User: The target is a bacterial clan AA aspartic protease: MILTGRIDEKNQLWVSMTVGGLHSKQTIEALIDTGFNGELLLPLQIAIPLGLQLAGAAPYRLADGSISQQMLFTANIGWGTTSRTATVNVVNSDTALIGGGLLHGYILLVDFQKKQLVIKEPGVDEPSPSQPPSKKSKSSTLKKKGGK

The starting antibody Fv, numbered sequentially along each chain, is: VH: QVQLQQSDAELVKPGASVKISCKASGYKFTNFGMHWVKQKPEQGLEWIGYINSGFDDTKYNEKFKGKATLTADKSSSTAYMQLNSLTSEDSAVYFCKMSDYLYWGQGTTLTVSS VL: DIVMTQSQKFMSTSLGNRVSVTCKASQNIYFKLAWFQQKPGQSPKTLIYSASFRFSGVPDRFTGSGSGTDFTLTINNVQSEDLAEYFCQQMDPQYLTFGGGTKLEIK

Model: All structures and binding changes described here are computational predictions, not observations.

User: What does the first trial, heavy-chain G33I with light-chain F55L+M91L, do?

Model: It scores far below the starting design. Heavy-chain Gly33 has no stable contact beforehand, while light-chain Phe55 and Met91 only graze target Val124 and Thr4, respectively. The variant cannot be placed reliably, and those sparse contacts do not explain the loss.

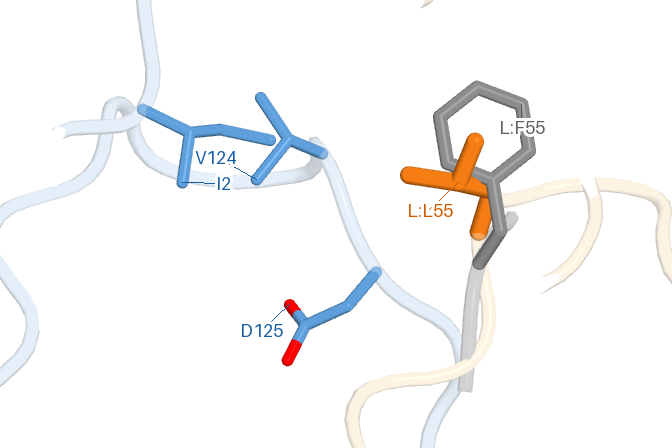
Light-chain F55L with target Ile2, Val124 and Asp125, showing the old side chain in gray, the new in orange and target residues in blue. Only one of the repeated predictions is pictured each time, with dashes for its possible hydrogen bonds; the discussion ignores those that don't recur across predictions.

User: What about heavy-chain G54S+D100N with light-chain Y30W+S52H?

Model: The predicted effect is strongly negative. In the starting design, heavy-chain Asp100 rests against target Thr81, and light-chain Tyr30 against target Arg6. Neutralizing one or enlarging the other might disturb the fit, but no dependable pose emerges to show it.

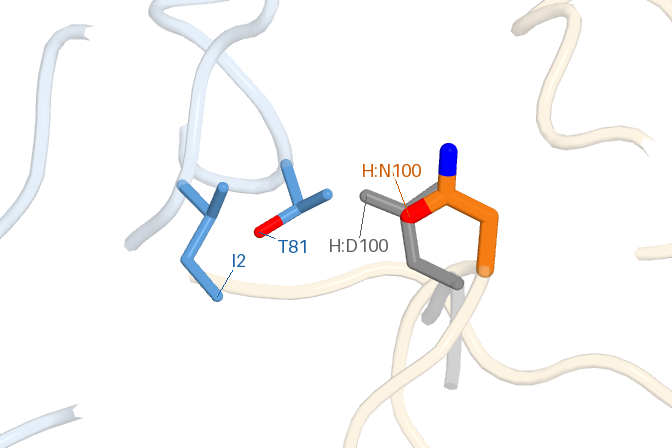
Heavy-chain D100N overlaid on the earlier pose, with target Ile2 and Thr81.

User: And heavy-chain N31Y+F55D+L102I with light-chain F55W?

Model: This is a far poorer predicted binder than the start, with no clear placement. Heavy-chain Phe55 in CDR-H2 covers target Thr18, Lys25, Asn76, Ile77 and Gly78. A small, charged aspartate probably cannot replace that broad ring, though the other mutations may contribute.

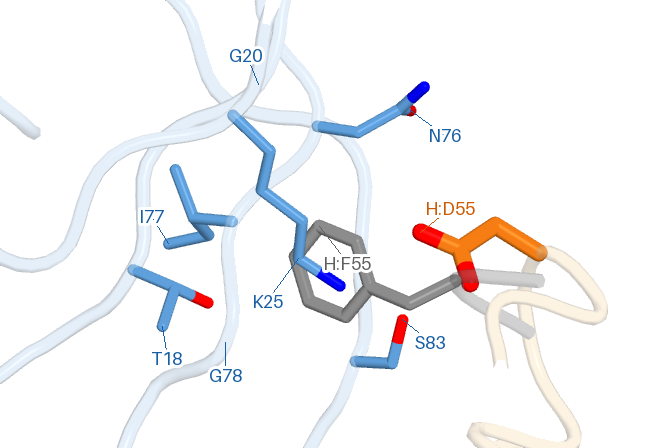
Heavy-chain F55D with target Thr18, Lys25 and Asn76 through Gly78.

User: What does heavy-chain F29S do alone?

Model: The modelled interaction gets stronger, making this the best design so far. Neither side chain at this CDR-H1 position holds a target contact, so removing the ring probably acts indirectly. The pose shifts: heavy-chain Asp57 gains a salt bridge to target Lys25, and heavy-chain Leu102 meets target Ile2, while heavy-chain Phe32 leaves target Thr81 and Thr82.

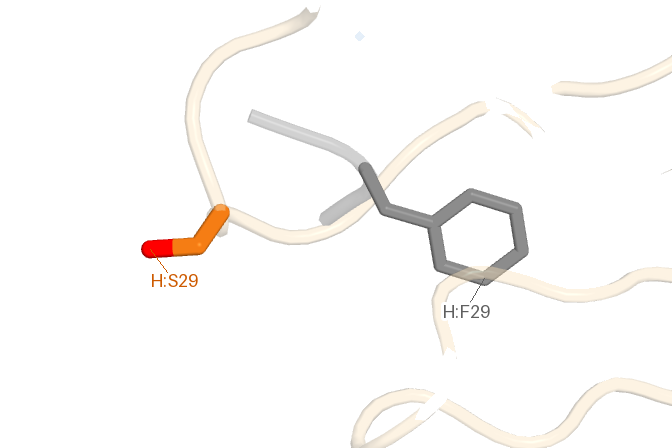
Heavy-chain F29S, with the old binder overlaid on the new pose.

User: Building on that, how does heavy-chain L102A with light-chain F31Q+Y49R+Q94S fare?

Model: It scores far below the best design so far, and its pose is uncertain. Heavy-chain Leu102 and light-chain Tyr49 both lie against target Ile2, and the tyrosine hydrogen-bonds to target Lys120 and Asp125. Alanine may uncover the hydrophobic isoleucine, while arginine may repel the lysine.

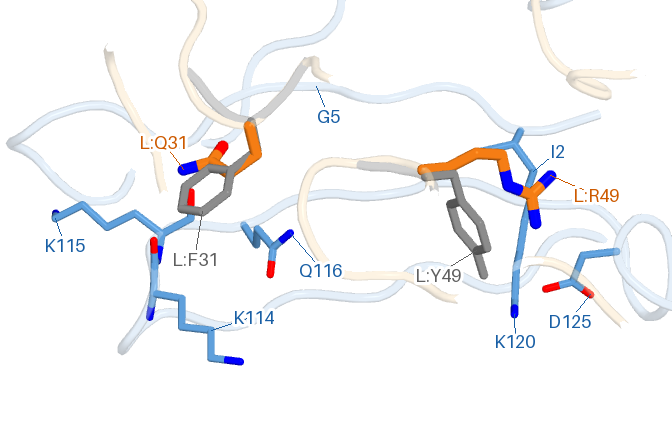
Light-chain Y49R+F31Q overlaid on the earlier pose, with target Ile2, Gln116, Lys120 and Asp125.

User: And heavy-chain N52D+L102P with light-chain F55L?

Model: The predicted effect is positive, and all three carry forward. Heavy-chain Pro102 keeps the contact with target Ile2, while light-chain Leu55 settles against target Asp125, which phenylalanine only brushes. As the pose shifts, heavy-chain Asp100 gains a backbone-to-backbone hydrogen bond with target Ile2. Heavy-chain position 52 stays without stable contact. Proline may stiffen CDR-H3 usefully, but its contribution is not isolated.

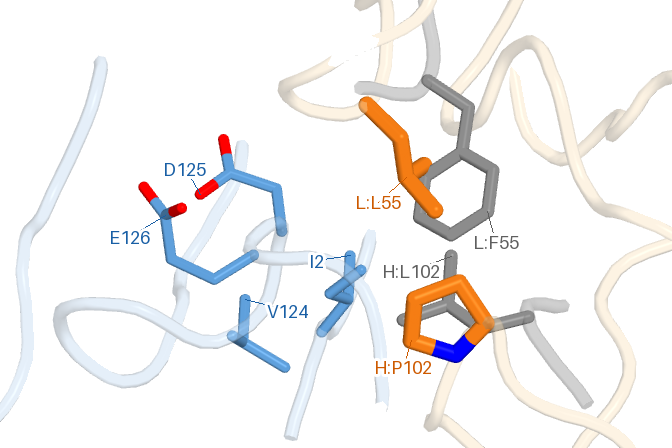
Heavy-chain L102P and light-chain F55L with target Ile2, Val124, Asp125 and Glu126.

User: What comes of heavy-chain G33R with light-chain F31N+M91L+Q94Y?

Model: It is a better predicted binder and becomes the best design so far. In a shifted pose, heavy-chain Arg33 hydrogen-bonds to the backbone of target Gly80 and Thr81, a loop that glycine hardly reaches. Light-chain Tyr94 turns a glancing contact with target Thr18 into a hydrogen bond. Light-chain Asn31 gives up phenylalanine's packing against target Lys115 and Gln116, and light-chain Leu91 only skims target Thr4.

The new bonds plausibly outweigh the lost packing. With light-chain F55L and M91L both now retained, heavy-chain G33I looks the likeliest problem in the first trial, although the backgrounds differ.

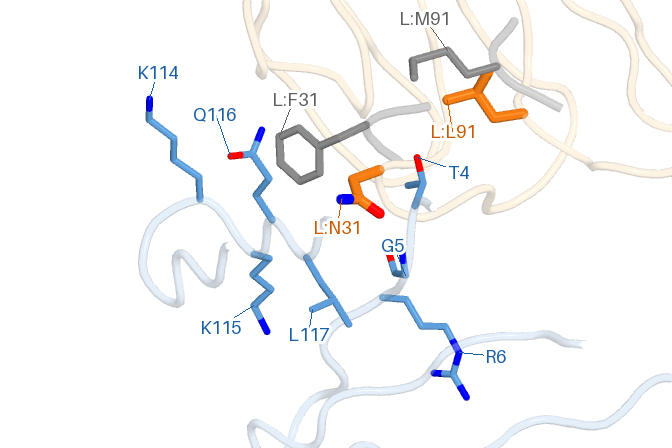
Light-chain F31N+M91L with target Thr4, Arg6, Lys115 and Gln116.

User: How about heavy-chain D57T+Y101Q with light-chain Y30R+S50D?

Model: The modelled interaction gets much weaker, with no trustworthy pose. Threonine cannot keep the salt bridge from heavy-chain Asp57 to target Lys25, and heavy-chain Y101Q removes a ring lying against target Thr81 and Val124. Light-chain Arg30 could also repel target Arg6.

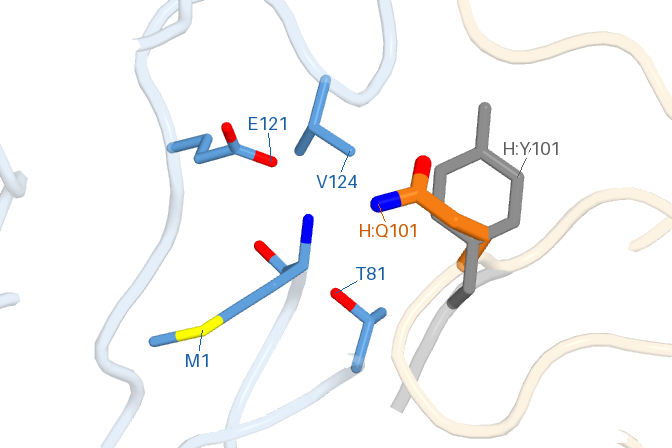
Heavy-chain Y101Q overlaid on the earlier pose, with target Met1, Thr81, Glu121 and Val124.

User: And heavy-chain K28H+D100H with light-chain S52R+S56Y?

Model: This scores far below the best design so far. Heavy-chain His100 keeps aspartate's contacts, and light-chain Tyr56 extends its packing to target Glu126 and Pro127. However, hydrogen bonds disappear between light-chain position 52 and target Gln116, and between heavy-chain Arg33 and target Gly80. These modest changes do not fully explain so large a drop.

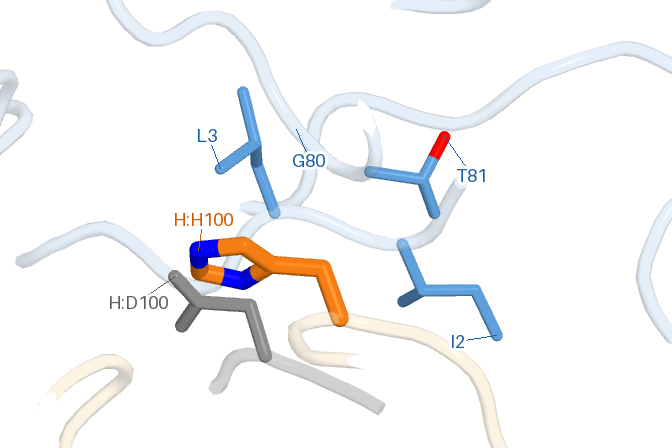
Heavy-chain D100H with target Ile2, Leu3, Gly80 and Thr81.

User: What does heavy-chain Y101M with light-chain N31E+S50Y do?

Model: It gives a much poorer predicted binder whose placement is unresolved. Light-chain Ser50 sits against target Thr4 and hydrogen-bonds to it, so tyrosine may be too bulky there. Methionine may also cover target Thr81 and Val124 less well than the flat ring of heavy-chain Tyr101.

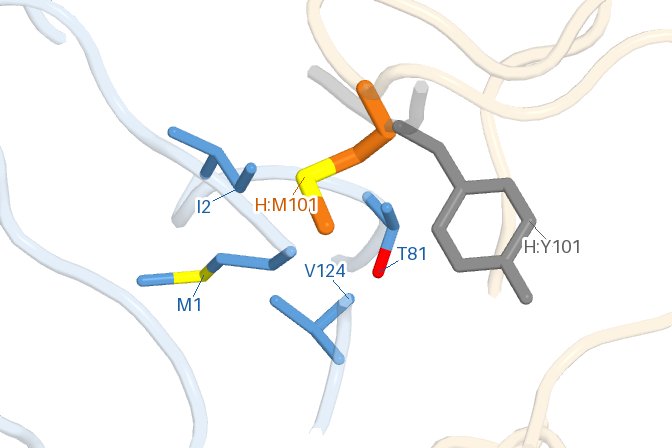
Heavy-chain Y101M overlaid on the earlier pose, with target Met1, Ile2, Thr81 and Val124.

User: What about heavy-chain N31V+F55I with light-chain Y30W+L91R?

Model: The predicted effect is sharply negative, and no reliable pose results. Valine lacks the polar side chain linking heavy-chain Asn31 to target Ser83. Heavy-chain Ile55 remains hydrophobic, but its branched shape may fit the strands around target Ile77 less well than phenylalanine.

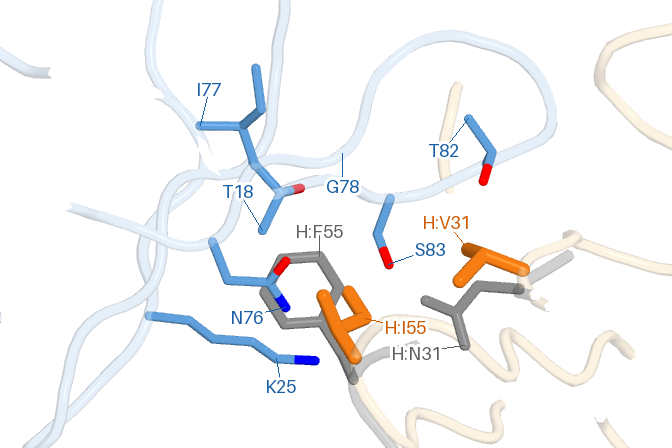
Heavy-chain F55I+N31V overlaid on the earlier pose, with target Thr18, Lys25, Ile77, Thr82 and Ser83.

User: And heavy-chain G54F+D100S+Y103L with light-chain Y30M?

Model: The modelled interaction becomes far weaker, and the antibody sits differently. Heavy-chain position 100 bonds to target Thr74 instead of Ile2, and heavy-chain Leu103 loses tyrosine's hold on target Val124. Heavy-chain Phe54 meets target Lys25, while light-chain position 30 moves from target Arg6 to Gly101 and His104. These new contacts apparently cannot compensate.

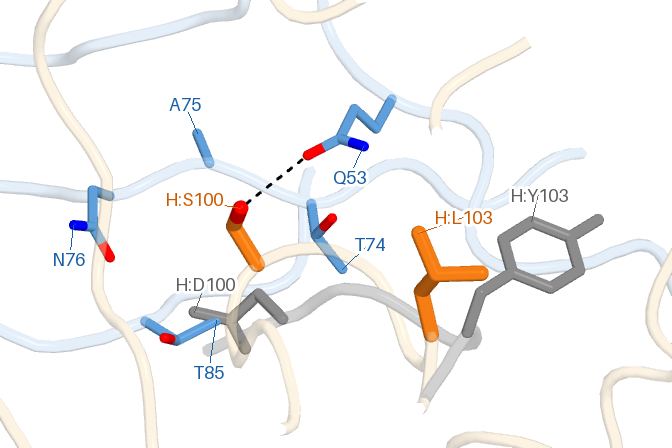
Heavy-chain D100S+Y103L with target Gln53, Thr74, Asn76 and Thr85, the old binder overlaid on the new pose.

User: How does heavy-chain S99K with light-chain N31G+F53R+Y94F fare?

Model: It scores far below the best design so far. Light-chain Phe53 lies against target Leu109 and Lys120, whereas arginine brings a probably repulsive positive charge near that lysine. Light-chain Phe94 contacts target Thr27 but lacks the hydroxyl for bonding to target Thr18. The pose shifts, and heavy-chain Arg33 loses its bonds to target Gly80 and Thr81.

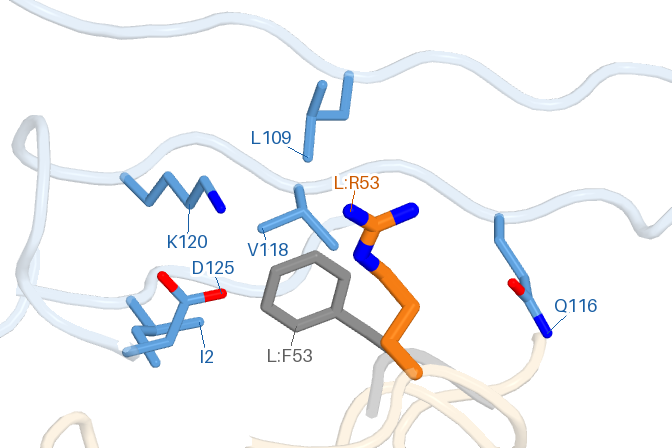
Light-chain F53R with target Leu109, Val118 and Lys120.

User: And heavy-chain D57S+Y103G with light-chain Y49E+F53L?

Model: This is a far poorer predicted binder, without a convincing pose. It removes the charge paired with target Lys25 and the rings resting on target Val124, Ile2 and Leu109. Any of these losses could matter.

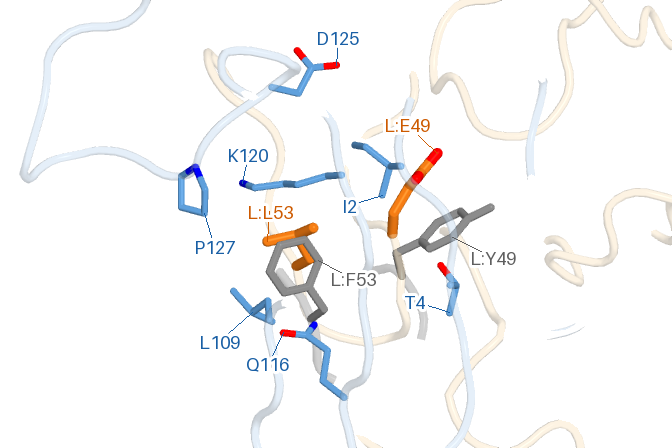
Light-chain F53L+Y49E with target Ile2, Leu109, Lys120 and Asp125.

User: Which design is best overall?

Model: The one carrying heavy-chain F29S+G33R+N52D+L102P and light-chain F31N+F55L+M91L+Q94Y. It scores far above the start, with a confidently predicted interface.

Its sequence is: VH: QVQLQQSDAELVKPGASVKISCKASGYKSTNFRMHWVKQKPEQGLEWIGYIDSGFDDTKYNEKFKGKATLTADKSSSTAYMQLNSLTSEDSAVYFCKMSDYPYWGQGTTLTVSS VL: DIVMTQSQKFMSTSLGNRVSVTCKASQNIYNKLAWFQQKPGQSPKTLIYSASFRLSGVPDRFTGSGSGTDFTLTINNVQSEDLAEYFCQQLDPYYLTFGGGTKLEIK

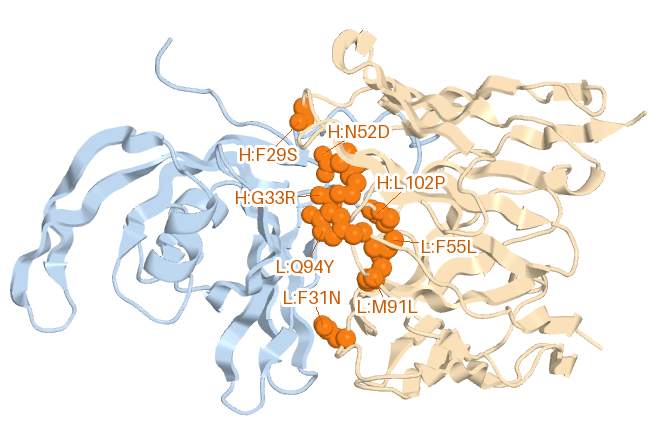
The final complex, with the target pale blue, the binder pale orange and side chains that differ from the start as orange spheres.

User: What does this target want from a binder?

Model: The predictions favor aromatic packing supported by polar contacts, though grouped mutations leave individual preferences inferred. Heavy-chain Phe55 covers the strands around target Ile77, heavy-chain Tyr101 and Tyr103 meet target Val124, and light-chain Phe53 covers target Leu109 and Lys120. Target Ile2 takes packing from light-chain Tyr49 and heavy-chain Pro102, plus a backbone bond from heavy-chain Asp100.

Around these, the models favor an acid at heavy-chain 57 for target Lys25, and hydrogen bonds from heavy-chain Ser29, Asn31 and Arg33 to target Gly80 through Ser83. Small hydroxyl side chains at light-chain 50 and 52 suit target Thr4 and Gln116, while light-chain Tyr94 reaches target Thr18. The predictions argue against stripping the central rings, crowding target Thr4 or placing positive charge beside target Lys120.